Nanobody variants modelled against ribosomal protein L29

The target is 50S ribosomal protein L29, a component of the large ribosomal subunit, from an unclassified Candidatus Peregrinibacteria bacterium. The site is largely helical, with hydrophobic side chains bordered by polar and charged ones.

Target sequence: MAESKIKQLVENAAFLTQDQKAKMLRLTAKMTPEKLTQIEQFFENTQRDIADMIRVQNAKRQKITSKNG

Starting nanobody sequence: QVQLQESGGGLVQAGGSLRLSCAASGRTISNYQIGWYRQAPGKERELVATISARGRTNYADSVRGRFTIARDNAKNTVYLQMNSLNPEDTAVYYCNALRYAMGTGDLLDYWGQGTQVTVSS

The two are predicted to dock like this:
């Protein structure tokens, strides 16, 4: 239940390799609840920042494509 | 290594404002997520606000609309502007810098010593 949220965030983190995911899961298993909340927020912010960067890049690509008409 | 120094705390009347500063030394914090946390006596430390390396902000529901986090990378400093303060905001406020080191897979996690904020009614 609580471990499934952090596990899902780590496993879905596009910025981590599989070895880094395994290391992070081992680290989070030893964390206090307060530290887990901090790490969950960090992963959420990082994933949202990556998603925003991709969205901006796709908008630039769409703008270039519409000019080639 | 990063050293963090909070300042700007003090005693203020309810409805008042304070601006906290978190000055970093040792290394630039432009690639760090910076957070403000607070701890009232007898309570667990709670997240107040974060700002990501790219400038994304998040706020606890209890402070949204009243507090603003901002970073100034040129001064290697992060601020917390606290408006419309009430006694429930009384706590020691801590600055935190967090970064994931991609090369080693380590979490780099630094804390300041804290600054007291006391809001009287």

Numbering is sequential along each chain and follows no antibody scheme. All structures and binding outcomes are computational estimates, and none has been measured. Each mutant is built on and compared with the current lead, the best design so far, and every change is in the binder.

L98M, in CDR3, is predicted to be a probable improvement. Methionine lies against target Q38, I39 and F42, as leucine does. Nearby, binder Y100 gains contact with target F15 and a hydrogen bond to Q20, and binder L107 reaches F42, while binder R56 loses contact with target N45. The flexible methionine may let the loop settle more closely. L98M is carried forward.

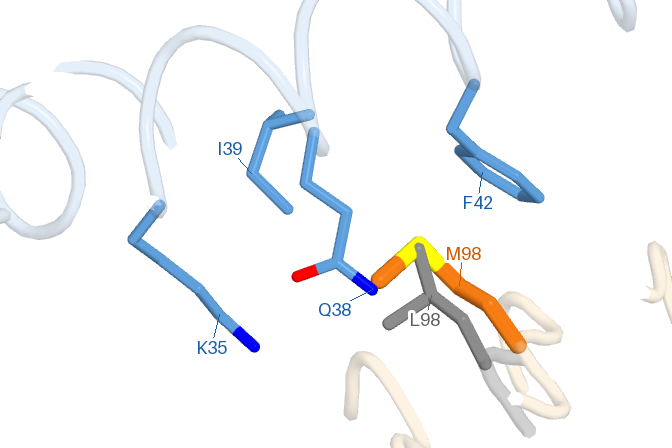
L98M with target K35, Q38, I39 and F42, showing the old side chain in gray, the new one in orange and target residues in blue. Dashes in these pictures mark polar contacts in a single prediction; a bond that most other predictions lack is treated as absent in the text.

The predicted effect of Y100T, also in CDR3, is an improvement in binding. Tyrosine contacts target F15, L16, Q20, M24 and F42, whereas threonine keeps only L16 and F42. The hydrogen bond to Q20 passes from the tyrosine to the backbone of binder G103, and binder L107 leaves F42. These contacts do not readily explain the gain. The lead now carries L98M and Y100T.

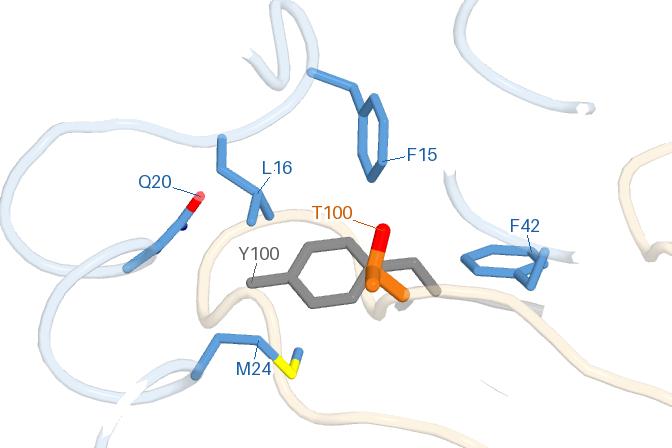
Y100T with target F15, L16, Q20, M24 and F42.

The mutant with the reversion M98L is expected to match the current lead. Leucine covers the same target residues, Q38, I39 and F42; binder R56 regains target N45, and binder T100 loses target L16. Methionine's earlier advantage thus seems to depend on its surroundings. M98 stays.

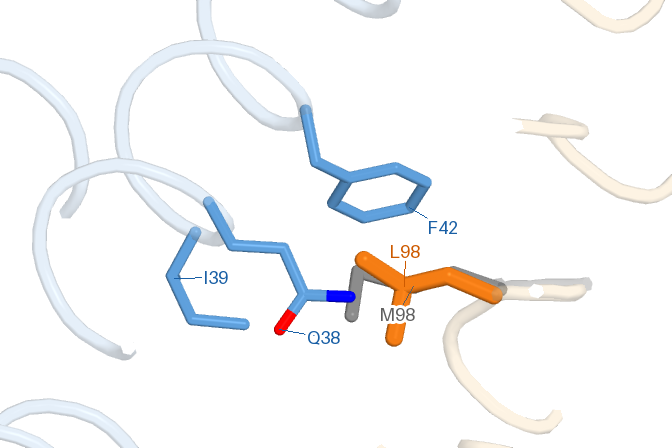
M98L with target Q38, I39 and F42.

Q33M in CDR1 together with M98L is a probable large impairment, and the model gives no reliable complex. In the lead, binder Q33 rests against target F42 and hydrogen-bonds to N45. Because M98L alone is neutral, suspicion falls on Q33M, which may place a nonpolar group where a polar one is preferred.

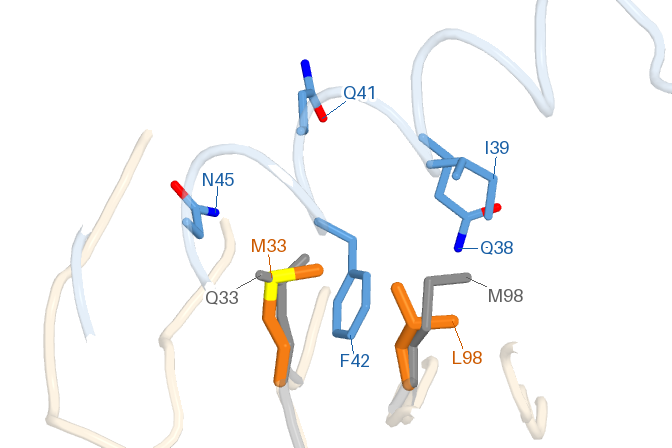
Q33M and M98L laid onto the lead's pose, with target Q38, I39, Q41, F42 and N45.

The computed effect of R99Y in CDR3 is a large reduction in binding. Both side chains only graze target F42. Elsewhere, binder A53 gains a backbone hydrogen bond to target D49, binder T100 trades target L16 for F15, and binder L107 reaches F42. The contacts leave the drop unexplained, and R99 is kept.

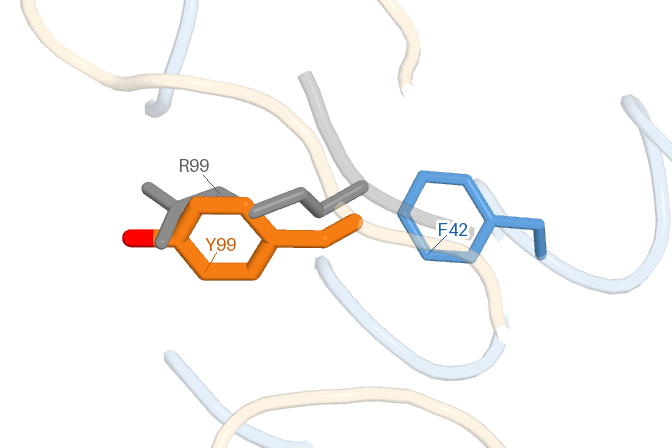
R99Y with target F42.

The binder with T100D is predicted to underperform the current lead by a wide margin. Threonine sits against target L16 and F42, but with aspartate the binder cannot be placed with confidence. A likely reason is the cost of stripping water from a carboxylate in this hydrophobic patch.

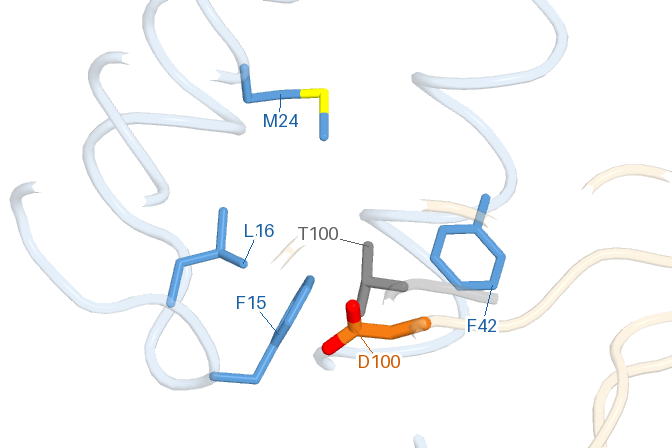
T100D with target F15, L16, M24 and F42.

G105H, in CDR3, is modelled as a probable large impairment. Glycine makes only marginal contact with target L16, Q20 and M24. Histidine lies against Q20 and hydrogen-bonds to it, and binder L107 gains target M24 and F42, but binder G103 loses its bond to Q20 and binder T100 loses L16. The loop may need glycine's small size or backbone freedom more than an added contact.

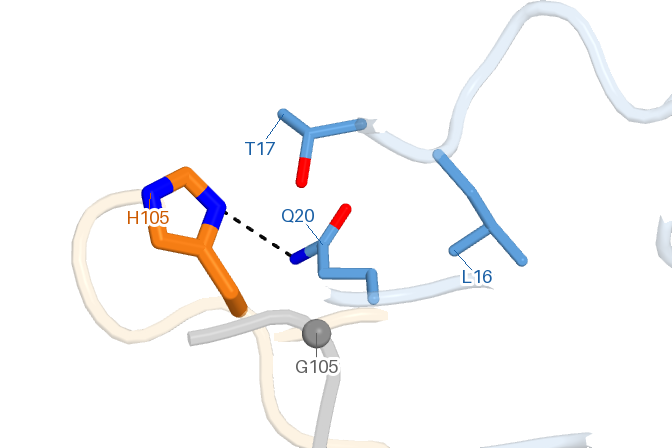
G105H with target L16, T17 and Q20.

The predicted effect of R56D in CDR2 with T104K in CDR3 is a large reduction, with no dependable binding mode. In the lead, binder R56 forms salt bridges with target D49 and D52, while binder T104 brushes target Q20 and K23. Each change could bring like charges together, aspartate beside the acidic pair and lysine beside K23, and their effects cannot be separated.

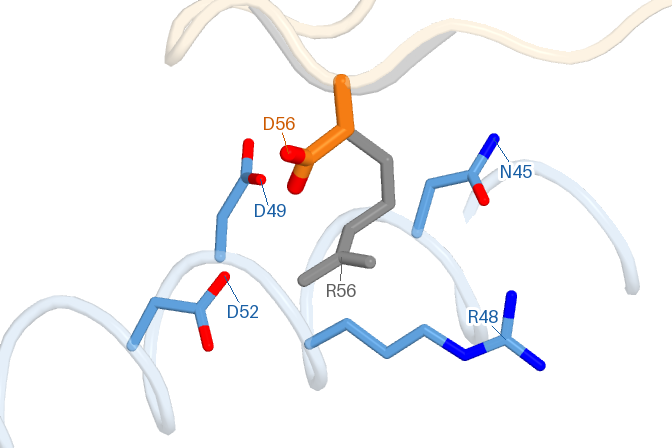
R56D laid onto the lead's pose, with target N45, R48, D49 and D52.

The mutant with L107M in CDR3 is expected to underperform the current lead. Leucine contacts target L27 and I39; methionine keeps I39 but exchanges L27 for M24 and F42. A salt bridge between binder framework residue R45 and target E34 also disappears. Leucine's branched shape may seat this end of the loop better, and it is retained.

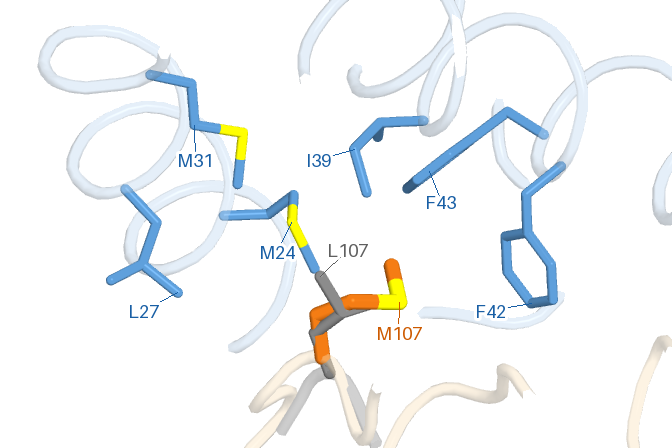
L107M with target M24, L27, M31, I39, F42 and F43.

D109F, in CDR3, is a probable large impairment, for which modelling finds no trustworthy complex. Aspartate forms a salt bridge with target K35. Phenylalanine cannot supply that charge and adds considerable bulk, either of which could account for the result.

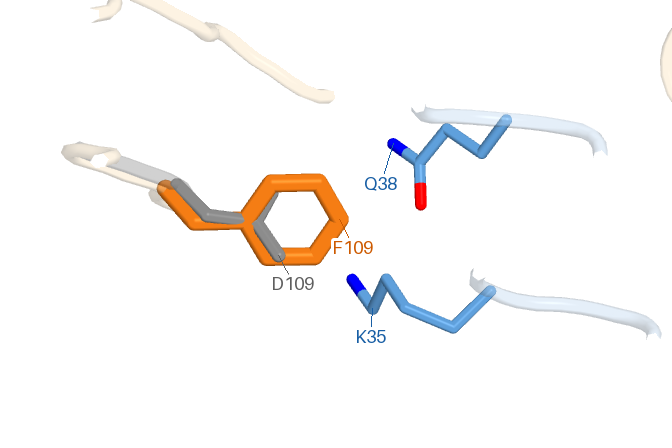
D109F laid onto the lead's pose, with target K35 and Q38.

The computed effect of T104D is a reduction in binding. Like threonine, aspartate only skims target Q20 and K23, and it forms no salt bridge with the lysine. Binder T100 loses target L16, but that also happens in the neutral M98L mutant, so the cause is unclear.

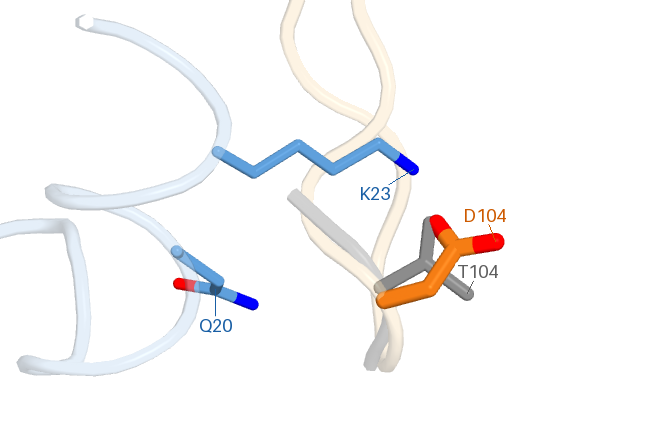
T104D with target Q20 and K23.

The binder with N58R in CDR2 and G105E in CDR3 is predicted to fall far below the current lead, and its placement on the target is uncertain. The pair removes the hydrogen bond from binder N58 to target N45 and puts a charged side chain on the glycine position near target Q20. The latter echoes G105H, although neither change is tested alone.

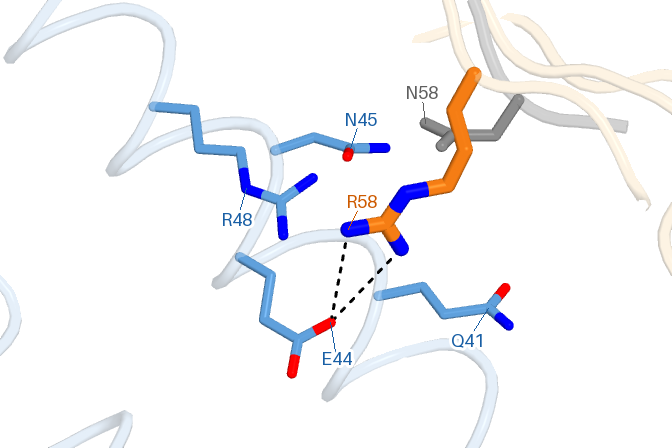
N58R with target Q41, E44, N45 and R48.

Q33D together with T100Y is predicted to be a probable improvement. The restored tyrosine contacts target L16, M24 and F42, adding M24 to threonine's partners. Aspartate lacks glutamine's hydrogen bond to target N45 and only grazes Q38 and F42. In CDR2, binder S52 and R54 lose hydrogen bonds to target D49, and binder N58 loses its bond to N45. The framework engages instead: binder Y37 meets target E34 and hydrogen-bonds to Q38, and binder L47 meets target T37.

This mutant differs from the earlier L98M lead only by Q33D and is predicted to surpass it, which credits the aspartate in the presence of Y100. The shorter polar side chain may let the framework approach the target helix. The new lead carries Q33D and L98M.

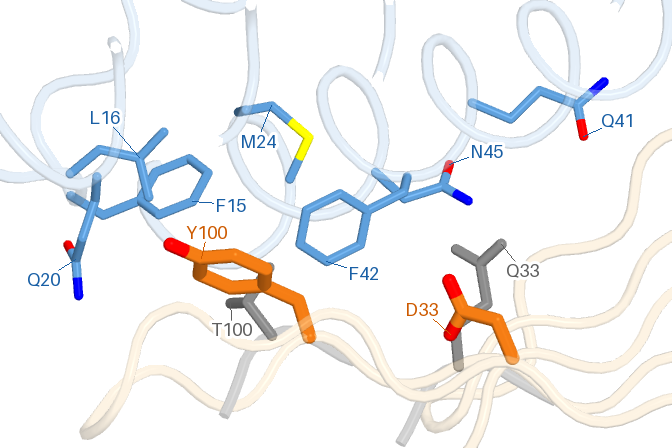
T100Y and Q33D with target F15, L16, Q20, M24, Q41, F42 and N45.

The predicted effect of G35R, at the end of CDR1, is a large reduction, and no credible complex emerges. Binder G35 lies just at the edge of contact with target Q38, whose side chain bonds to binder Y37 and N96. Arginine probably has no room here.

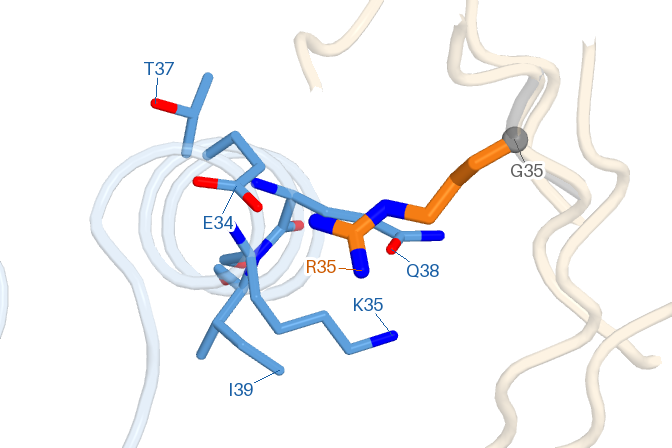
G35R laid onto the lead's pose, with target E34, K35, T37, Q38 and I39.

The mutant with G35N and G105V is expected to underperform the current lead severely, again without a reliable placement. It replaces the binder glycines that border target Q38 and target Q20 and K23, respectively. Either change could be responsible, since each position also fares badly in a single mutant, and the result is consistent with a need for glycine.

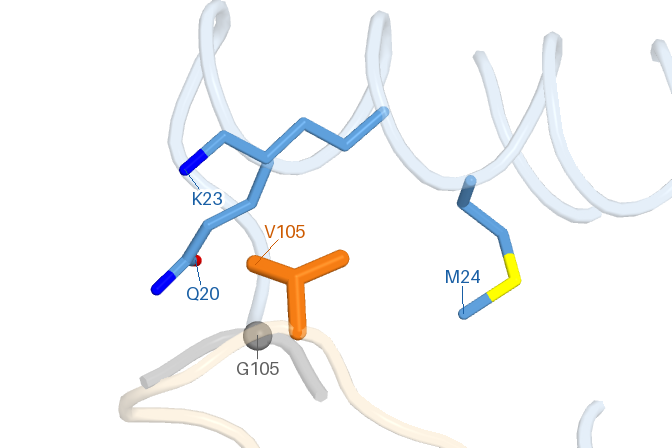
G105V with target Q20, K23 and M24.

S52Y in CDR2 with Y100M is modelled as a probable impairment. Binder S52 scarcely reaches target N45, whereas tyrosine lies against N45 and D49 and hydrogen-bonds to D49. Methionine at binder position 100 keeps target M24 and F42 but trades L16 for F43. Losing the aromatic ring at 100 or crowding position 52 could be the cost; the pair does not distinguish them.

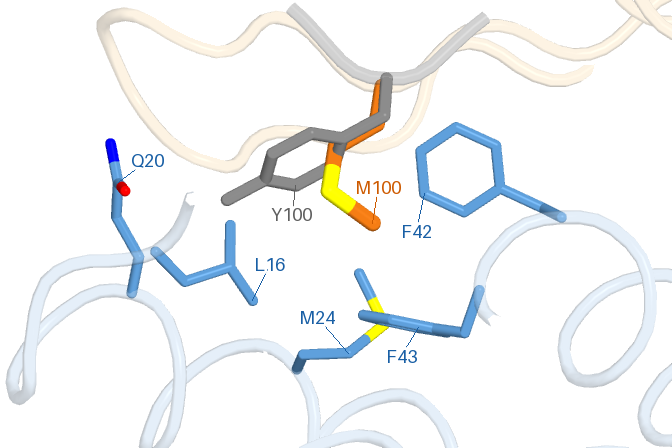
Y100M with target L16, Q20, M24, F42 and F43.

The computed effect of S52F with N96G in CDR3 is a large reduction, leaving the binding mode unresolved. In the lead, binder N96 hydrogen-bonds to target K35 and Q38, which a glycine has no side chain to do. Phenylalanine also brings a nonpolar ring close to target N45. Both are plausible causes.

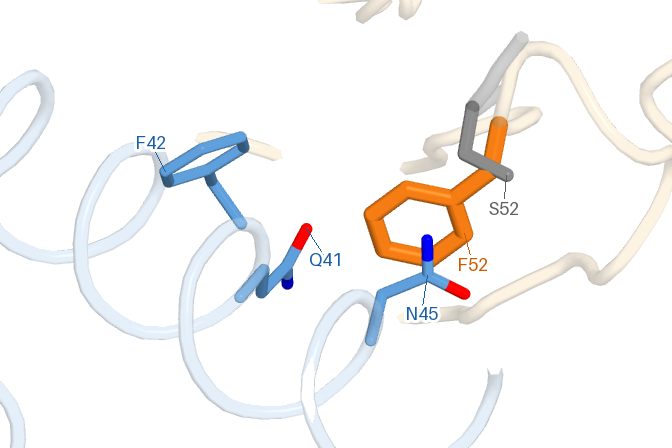
S52F with target Q41, F42 and N45.

The binder with M98L and M102R, both in CDR3, is predicted to match the current lead. Leucine preserves the contacts with target Q38 and I39. Arginine gives up methionine's contact with target F15 but keeps the backbone hydrogen bond to Q20, and binder L107 loses I39. The F15 contact appears dispensable, and the lead is unchanged.

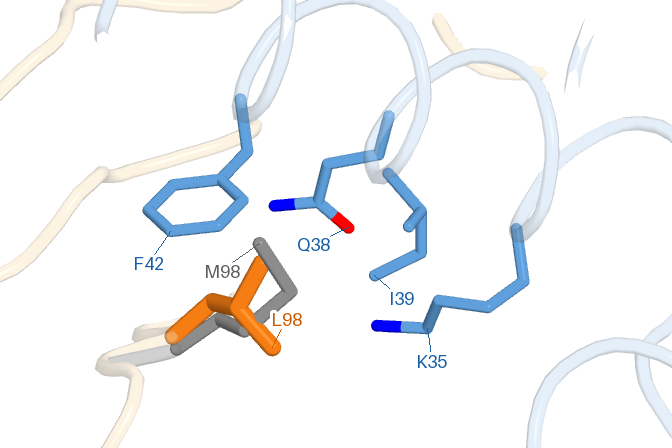
M98L with target K35, Q38, I39 and F42.

M102P with D106E, both in CDR3, is predicted to make little difference. Proline likewise loses target F15 and keeps the backbone bond to Q20. Glutamate retains the charge of binder D106 but not its salt bridge with target K23, so that pairing does not seem essential. Neither change is adopted.

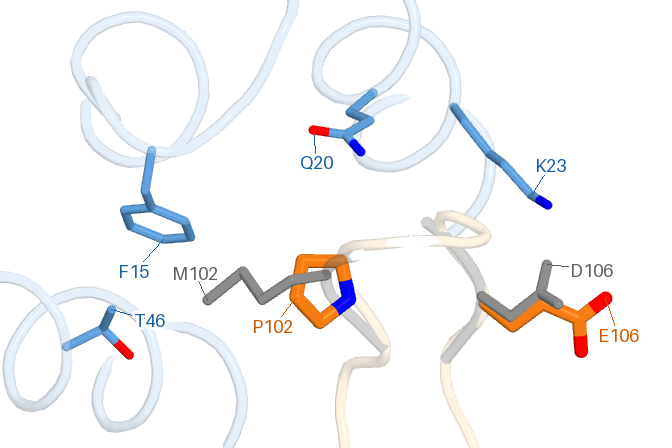
M102P and D106E with target F15, Q20, K23 and T46.

The best design overall carries Q33D and L98M. It is predicted to bind far better than the starting nanobody, and its interface is modelled with confidence.

Final sequence: QVQLQESGGGLVQAGGSLRLSCAASGRTISNYDIGWYRQAPGKERELVATISARGRTNYADSVRGRFTIARDNAKNTVYLQMNSLNPEDTAVYYCNAMRYAMGTGDLLDYWGQGTQVTVSS

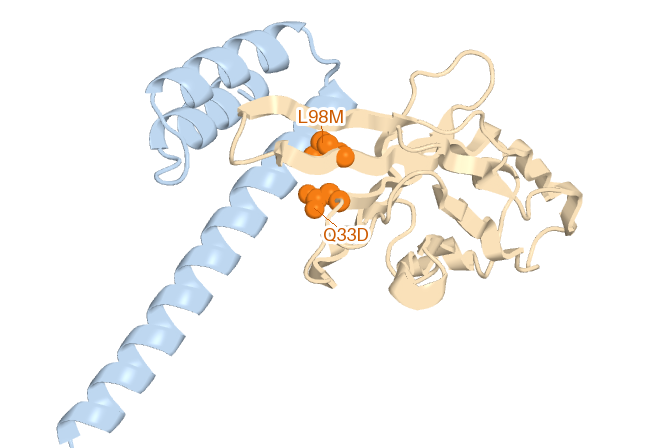
The final complex, with the target in pale blue, the binder in pale orange and the side chains that differ from the start as orange spheres.

The predictions favor a binder that covers the target's hydrophobic patch with uncharged CDR3 side chains: methionine or leucine at 98 against Q38 and I39, leucine at 107 near I39, and tyrosine at 100 against L16, M24 and F42, although threonine does better there when binder Q33 is present. Aspartate at 33 is favored alongside Y100, and comes with contacts from framework Y37 and L47 to target E34, T37 and Q38.

Around this patch, the favored design pairs binder D109 with target K35, binder N96 with K35 and Q38, and binder R54 and R56 with the acidic region at target D49 and D52, though the evidence for N96 and R56 comes from double mutants. Binder positions 102 and 106 appear more tolerant. The predictions argue for keeping glycine at binder positions 35 and 105, along with R99 and T104, and against methionine at 33 or 107, aspartate at 100, phenylalanine at 109 and, less certainly, aromatic residues at 52.